# Design review: a nanobody against archaemetzincin

A histidine from the zinc-binding motif marks this site on archaemetzincin, a metalloprotease from Natronomonas pharaonis. Every structure and binding effect described here is computed, and none has been measured.

Target sequence: MHVDIVPVGDLPAVVKREASSGLRSVYDCEVTIHDSQPVPDGAYDSGRDQYRAEEFIELASRVGNGEKNIAITDTDLYYRRRNYVFGLAYLSGKGSVISTHRLQTSSDGGFSEKSAGDIFADRVRKEVVHEVGHTLGLEHCDNSRCVMNFSPTVREVDVKEENLCGSCQRQIL

Starting nanobody: QLQLVESGGGLVQAGGSMRLSCAASRNIKSYLMGWHRQAPGKQRELVAKIISGSTDYADSVKGRFTISRDNTKNTVYLQMNSLKVEDTAVYYCAAEEFVGEFDYWGQGTQVTVSS

In silico complex, binder last:
């Protein structure tokens, strides 16, 4: 399986590196990191001060040639009636997107010096693994420790692990 | 953008059978397709769903209802057998393009099961 990572905007090297590493580790896939793309002109919604997630998915589909693609952005995403999303994906399709915008939030790290940077890197890996998992046909998992668990806030993201549980692993084999 | 149109509803006797159809305006191969129903005074509930050949059913209809699809006709079916009075509801076809919730809904078709 080949996954195209399509950066949108000027992303830190750590974001691109961790996204690629997470996908390779969990899915044993080949990864291409493409050159950065500009934010699509039609994506911004001034009334919300947010960006339409589906426009990023469409952009990545024009750039990537692999079986799967994932756009990565630092802009704040929404989709239709959902006030915000960390990501969006087809179920059993090609395309997906994640946003790092809300993953940078320090929930309660306090005095942990490695918690901010290490937590952010973990969140990036978990979110890319999660959305690519949907493109492989995985729905949300009821196991709160599974990367496929529905995680509406960073608290749920931080609780779960970055790997598939045994049940989810068997669905894609 | 995606339009869904249900057909095949009507009146049927308890113990009878009925097939619902849902015609889609576009290719539905990559969509999660579902049938929901809403009885008077009740919340809308998922009855059956299908994606990539995988199916799932509400407990109340397992063994009696079958969801299927024909991607060449952009059509989803709900075969309903051994119908009960409690199956009386408006049945809605729905589609989920991106994971999270059903984004597209049909107008619904009435199914009435008489004793």
């Amino acid at each position: 399986m080949h996954v195209d990572i399509v950066p949108v905007g000027d992303l830190p090297a750590v974001v691109k590196r961790e996204a690629s590493s997470g996908l390779r580790s969990v899915y044993d896939c080949e990864v291409t990191i493409h050159d950065s793309q500009p934010v699509p002109d039609g994506a911004y919604d001034s009334g919300r001060d947010q960006y339409r997630a589906e426009e990023f998915i469409e952009l990545a589909s024009r750039v990537g040639n692999g079986e799967k693609n994932i756009a990565i952005t630092d802009t704040d995403l929404y989709y239709r009636r959902r006030n915000y999303v960390f990501g969006l994906a087809y179920l059993s399709g090609k395309g997906s997107v994640i946003s790092t915008h809300r993953l940078q939030t320090s929930s309660d790290g306090g005095f942990s010096e490695k918690s901010a940077g290490d937590i952010f890197a973990d969140r990036v890996r978990k979110e890319v693994v999660h959305e690519v998992g949907h493109t492989l046909g995985l729905e949300h998992c009821d196991n709160s420790r599974c990367v496929m668990n529905f995680s509406p806030t960073v608290r749920e993201v931080d609780v779960k692990e970055e790997n598939l549980c045994g049940s989810c692993q068997r669905q894609i084999l | 953008q995606l339009q869904l149109v249900e057909s095949g509803g009507g009146l049927v006797q308890a113990g009878g059978s009925m097939r619902l159809s849902c015609a889609a305006s576009r290719n539905i191969k990559s969509y999660l397709m579902g049938w929901h129903r809403q009885a008077p005074g009740k919340q809308r509930e998922l009855v059956a769903k299908i994606i990539s050949g995988s199916t799932d059913y509400a407990d109340s209809v397992k063994g009696r209802f079958t969801i299927s699809r024909d991607n060449t006709k952009n059509t989803v079916y709900l075969q309903m057998n051994s119908l009960k009075v409690e199956d009386t509801a408006v049945y809605y076809c729905a589609a989920e393009e991106f994971v999270g919730e059903f984004d597209y809904w049909g107008q619904g078709t009435q199914v009435t099961v008489s004793s």

Numbering runs sequentially along each chain, without an antibody scheme. In the starting design, which is the first lead, CDR3 sets Phe98 among the target's Glu54, Ile57, Tyr79, Leu88, Ala89 and Tyr90. The binder's Val99 rests against the motif histidine, His134, while Lys49 in CDR2 forms a salt bridge with target Glu139.

## Round 1

L32F/V99F/G100Q scores far below the starting design. Binder Leu32 and Val99 originally lie against target Leu91, with Val99 also pairing backbones with target Ala89, while Gly100 only grazes the target. The variant has no reliable pose. Crowding is plausible, since all three residues grow, but no one mutation can be blamed.

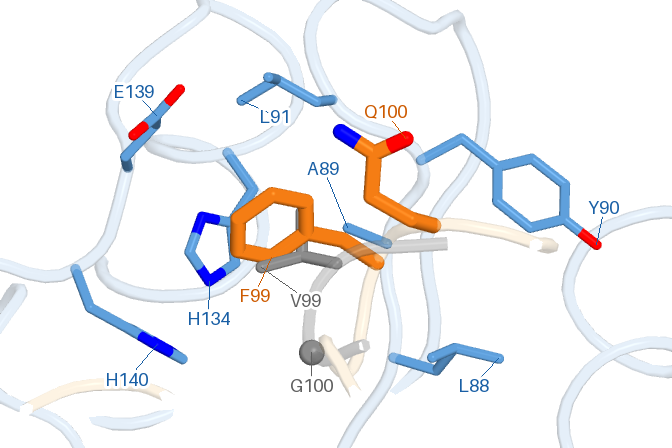
V99F/G100Q near target Ala89, Leu91 and His134, with old side chains gray, new ones orange and target residues blue. Each close-up shows one of several predicted models, with close polar atoms joined by dashes; some don't hold up in repeat predictions, and the text doesn't count them.

## Round 2

Computed binding goes down with I51M/E97K. In the current lead, binder Ile51 meets target Leu91 and binder Glu97 meets target Tyr90. The model cannot place the variant with confidence, and either the more flexible methionine or the charge reversal could be responsible.

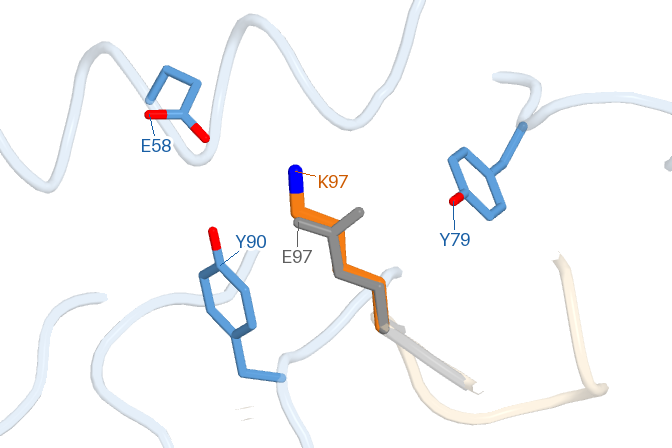
E97K beside target Glu58, Tyr79 and Tyr90.

## Round 3

L32N ranks worse than the current lead. The CDR1 leucine makes a hydrophobic contact with target Leu91, for which a polar amide is probably a poor substitute, although no dependable pose confirms this.

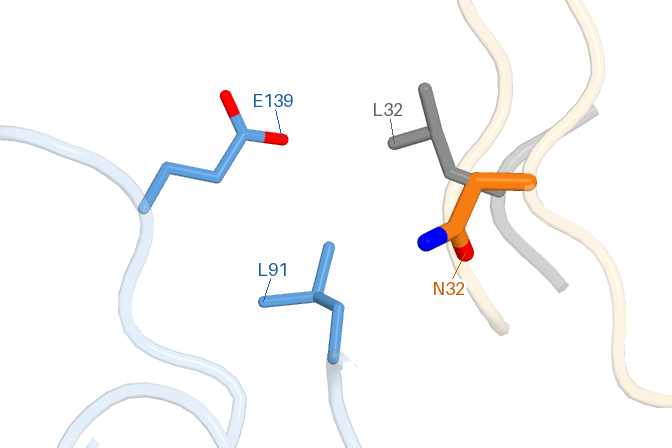
L32N with target Leu91 and Glu139.

## Round 4

The calculation disfavors E101M. Binder Glu101 forms a salt bridge with target Arg82, which neutral methionine cannot do. The variant's placement is uncertain, but the missing charge is a likely cause.

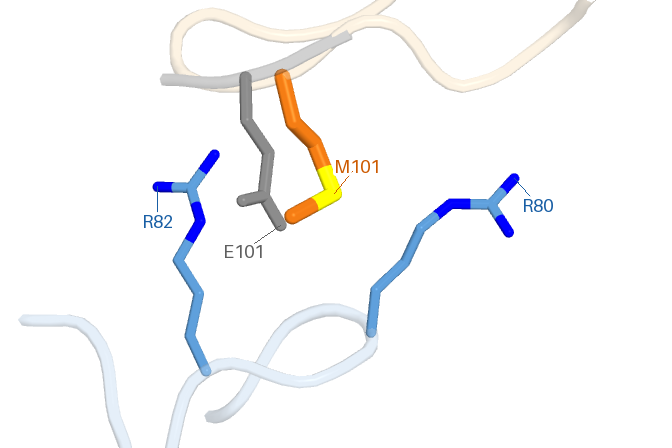
E101M near target Arg80 and Arg82.

## Round 5

E97S is less likely to bind, by the model. Binder Glu97 lies along target Tyr90, and serine may be too short to keep that contact. No trustworthy pose emerges, and the starting design remains the current lead.

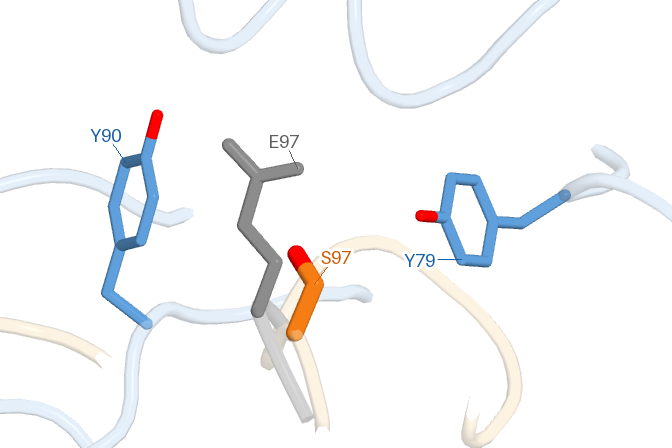
E97S laid onto the earlier design's pose, with target Tyr79 and Tyr90.

## Round 6

S52K scores above the current lead and replaces it. The CDR2 serine hardly reaches target Ser92, whereas the longer lysine rests against it and hydrogen-bonds to its backbone. That reach probably helps, and binder Asp103 also gains a salt bridge with target Arg82.

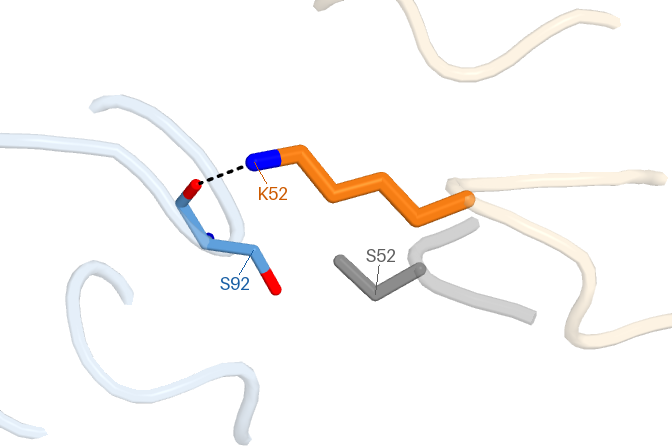
S52K next to target Ser92.

## Round 7

With D56N/F98Y/D103E, computed binding goes down sharply. In the current lead, binder Asp56 has no lasting target contact, Phe98 fills its pocket, and Asp103 engages the target's Arg80 and Arg82. The variant lacks a credible pose, so contacts cannot apportion the loss.

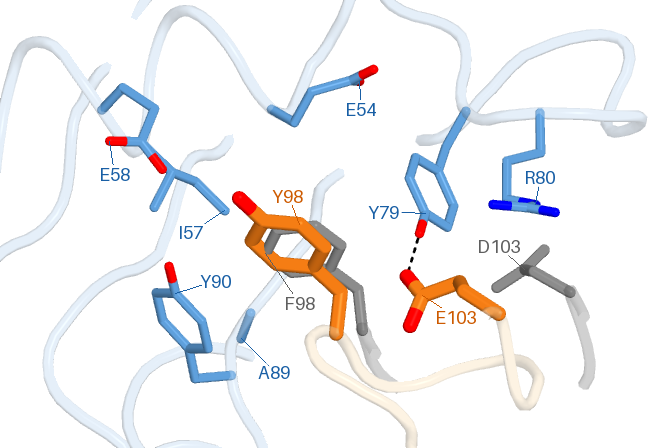
F98Y/D103E among target Ile57, Tyr79, Arg80 and Tyr90.

## Round 8

F98Y alone ranks worse. Tyrosine keeps the same pocket neighbors and adds a hydrogen bond to target Tyr90, but the backbone hydrogen bond from binder Phe98 to target Arg82 disappears. The exchange may be unprofitable in this background.

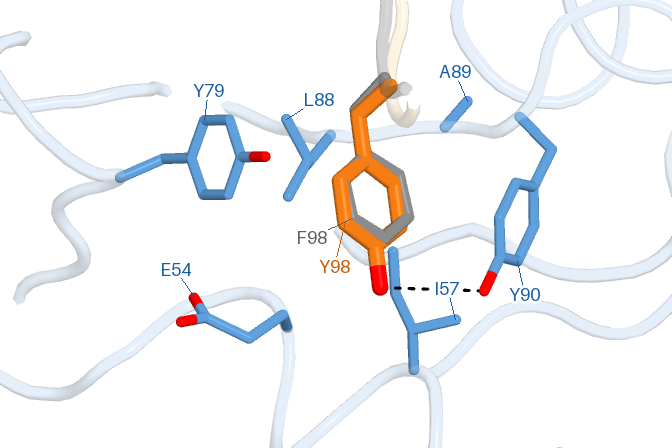
F98Y surrounded by target Glu54, Ile57, Tyr79 and Tyr90.

## Round 9

E97L is strongly disfavored by the calculation. Leucine offers hydrophobic surface where the binder's glutamate meets target Tyr90, yet yields no reliable pose. Taken with the serine result, this suggests that the position needs both length and a polar or acidic tip.

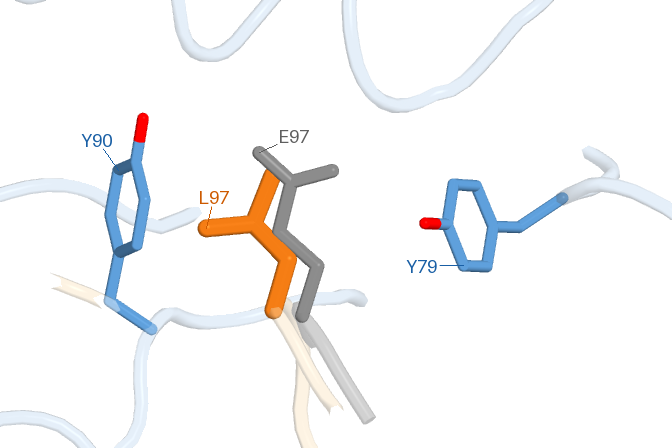
E97L beside target Tyr79 and Tyr90.

## Round 10

S30D/E96L/F98Y ranks better, and all three mutations are carried forward. Binder residue 30 shifts from grazing target Leu91 to grazing Tyr90. Residue 96 of the binder has no steady contact in either form, and Tyr98 keeps the pocket without the backbone bond to target Arg82.

Binder Glu97 and Asp103 gain hydrogen bonds to target Tyr90 and Tyr79, respectively, while binder Glu101 and Asp103 lose contacts with target Arg82. Since F98Y alone is disfavored, one or both companions presumably make the difference, perhaps by adjusting loop shape.

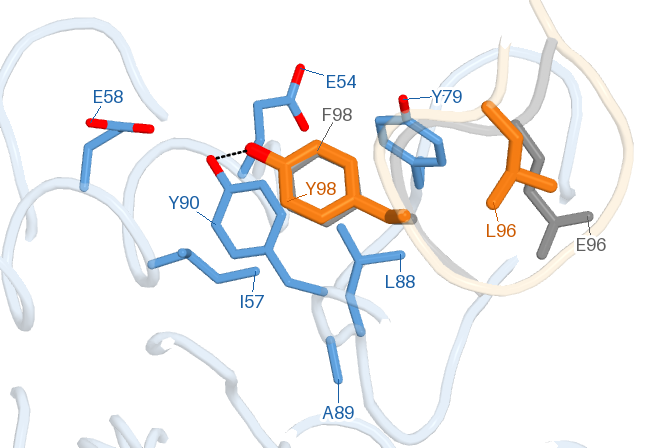
E96L/F98Y with target Glu54, Ile57, Tyr79 and Tyr90.

## Round 11

D30G/Y104G scores far below the current lead. Binder Asp30 only brushes target Tyr90, but binder Tyr104 lies against target Arg80 and hydrogen-bonds to it. Removing the ring or loosening the loops with glycine could explain the drop, though the pose is unresolved.

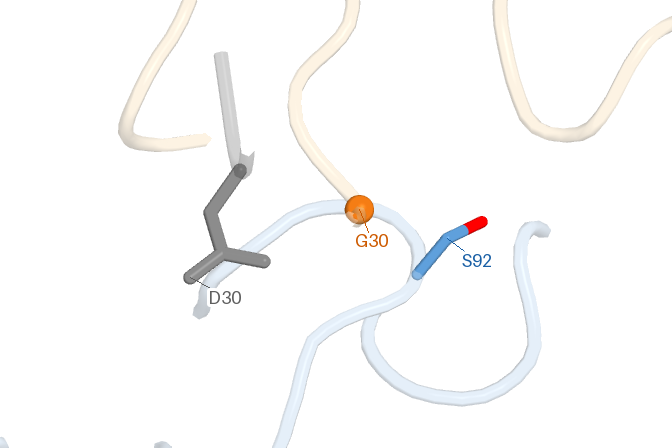
D30G near target Ser92.

## Round 12

By the model, Y98W/D103K is much less likely to bind. Tryptophan may overfill the pocket of binder Tyr98, while lysine puts a positive charge where binder Asp103 forms a salt bridge with target Arg80. Neither effect is isolated, and there is no convincing pose.

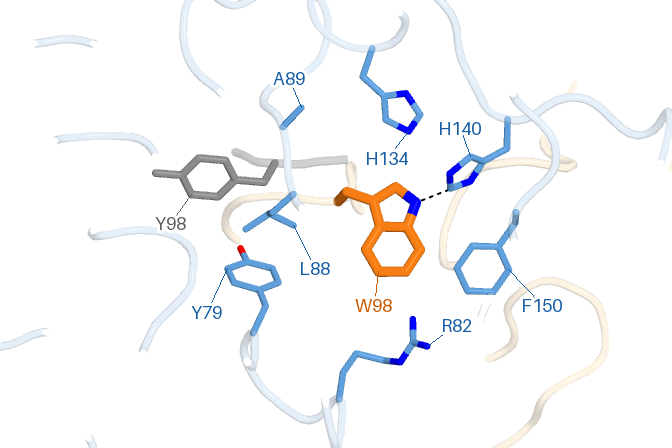
Y98W among target Tyr79, Arg82, Leu88 and His134.

## Round 13

K49H/Y98V/V99T ranks far worse. Mostly neutral histidine is unlikely to keep the salt bridge to target Glu139, valine takes the ring out of the pocket, and threonine brings a hydroxyl to the contact with target Leu91 and His134. With the placement uncertain, any of these may contribute.

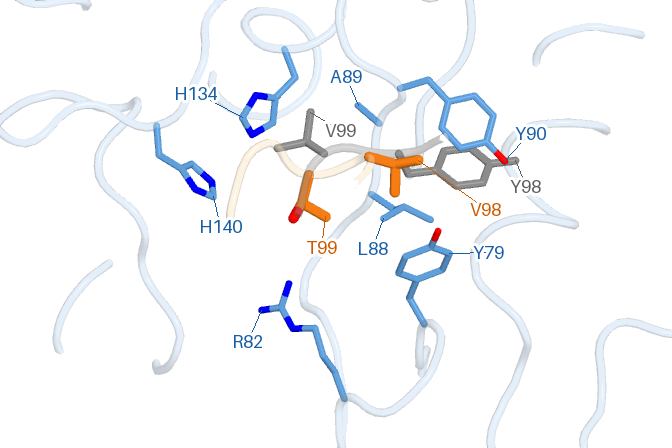
Y98V/V99T near target Tyr79, Ala89, Tyr90 and His134.

## Round 14

Computed binding goes up with D103E, which joins the current lead. Both acids touch the target's Tyr79 and Arg80, with a hydrogen bond to the first and a salt bridge to the second, so the contacts do not explain the gain. The extra methylene may ease their geometry. This mutation is also part of round 7, a reminder that a disfavored combination does not rule out its members.

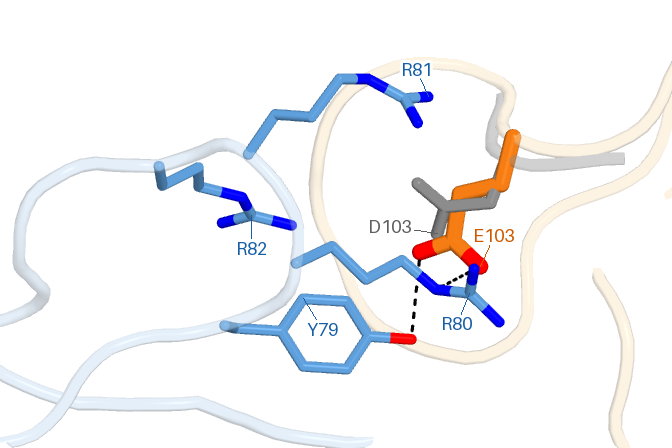
D103E alongside target Tyr79, Arg80 and Arg82.

## Round 15

The calculation favors D56N/F102W, and both mutations are kept. Neither position, one in CDR2 and the other in CDR3, holds a steady target contact before or after, so the contacts leave this gain unexplained.

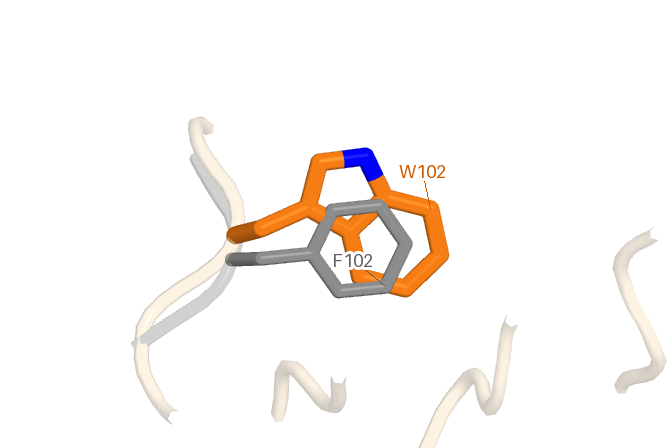
F102W, with no target residue close enough to be drawn.

## Round 16

K49H/V99Y sends computed binding far down. The lysine paired with target Glu139 is again removed, and a bulky ring replaces the valine lying against target Leu91 and His134. No reliable pose results, and lost charge, crowding or both could be the reason.

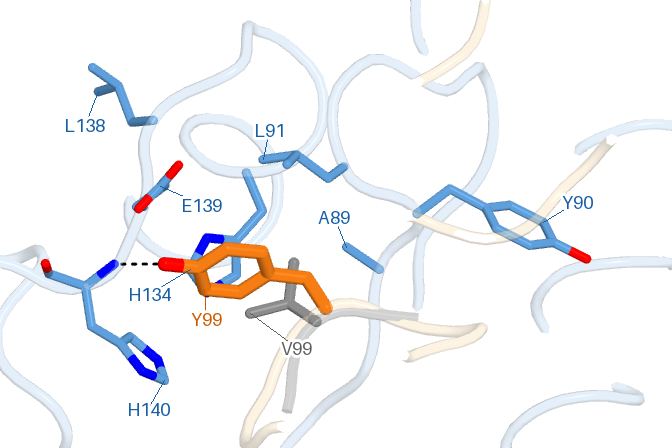
V99Y among target Ala89, Leu91, His134 and Glu139.

## Round 17

K52E scores far below the current lead. Both side chains rest against target Ser92, so that contact does not account for the drop. With lysine ranking above both serine and glutamate, a preference for positive charge is a reasonable inference.

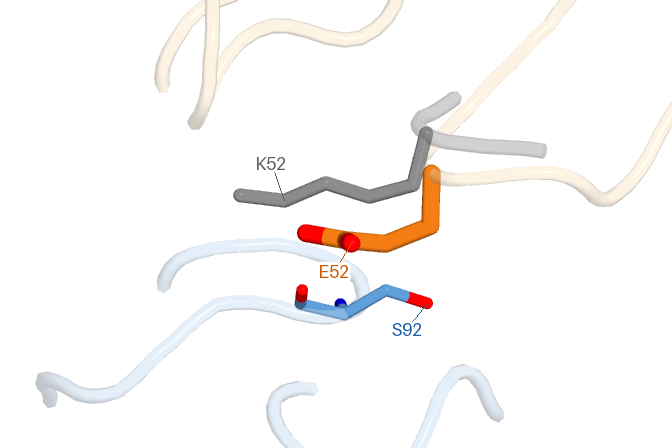
K52E next to target Ser92.

## Round 18

Y98E is heavily disfavored by the calculation. Binder Tyr98 sits among target residues including Ile57, Tyr79 and Leu88, and hydrogen-bonds to target Tyr90. Glutamate gives no dependable pose, probably because it trades the ring for a charge in a largely hydrophobic pocket bordered by target Glu54.

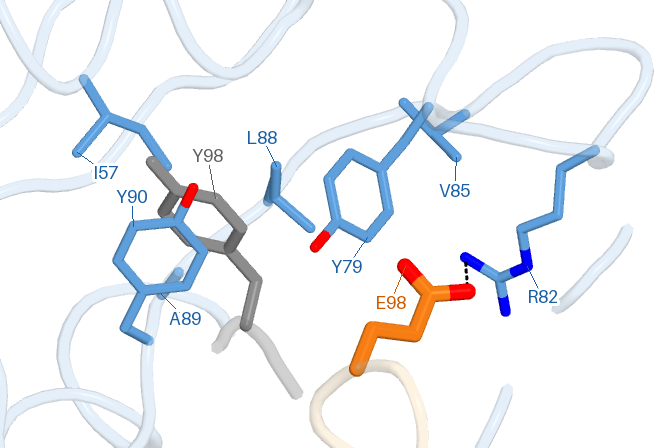
Y98E with target Ile57, Tyr79, Leu88 and Tyr90.

## The final design

The best design is the one from round 15. It carries S30D/S52K/D56N/E96L/F98Y/F102W/D103E and ranks far better than the start in predicted binding, with a confidently modelled interface.

Final sequence: QLQLVESGGGLVQAGGSMRLSCAASRNIKDYLMGWHRQAPGKQRELVAKIIKGSTNYADSVKGRFTISRDNTKNTVYLQMNSLKVEDTAVYYCAALEYVGEWEYWGQGTQVTVSS

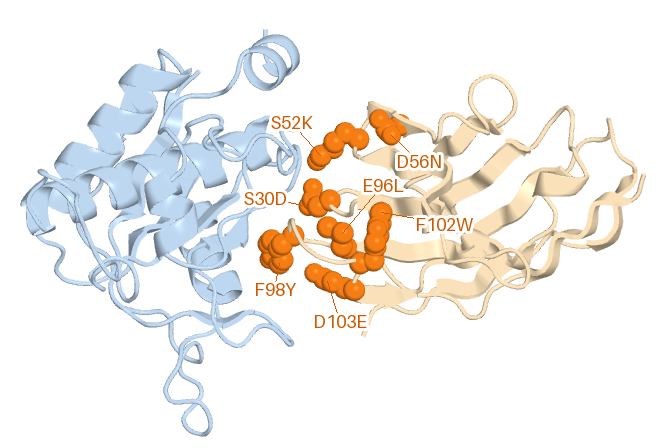
The whole final complex, with the target pale blue, the binder pale orange and side chains that differ from the start as orange spheres.

## What this target wants from a binder

The predictions favor an interface centered on CDR3, with an aromatic ring at binder position 98 among the target's Ile57, Tyr79, Leu88 and Tyr90. Phenylalanine or tyrosine fits, though tyrosine comes out ahead only alongside S30D/E96L. On either side, binder Glu97 hydrogen-bonds to target Tyr90, and the compact binder Val99 pairs backbones with target Ala89. An acid at binder position 103, preferably glutamate, joins Tyr104 in holding target Arg80.

In the binder's other loops, the predictions favor hydrophobic Leu32 and Ile51 against target Leu91, Lys49 opposite target Glu139, and Lys52 at target Ser92.

Single mutations argue against a polar residue at binder position 32, an acid at 52 or 98, and serine or leucine at 97. Glu101 also appears worth keeping, although its salt bridge is absent from the final interface. Bulky rings at 99, tryptophan at 98, lysine at 103 and replacing Lys49, Ile51 or Tyr104 look risky too, but that evidence comes only from combined mutations.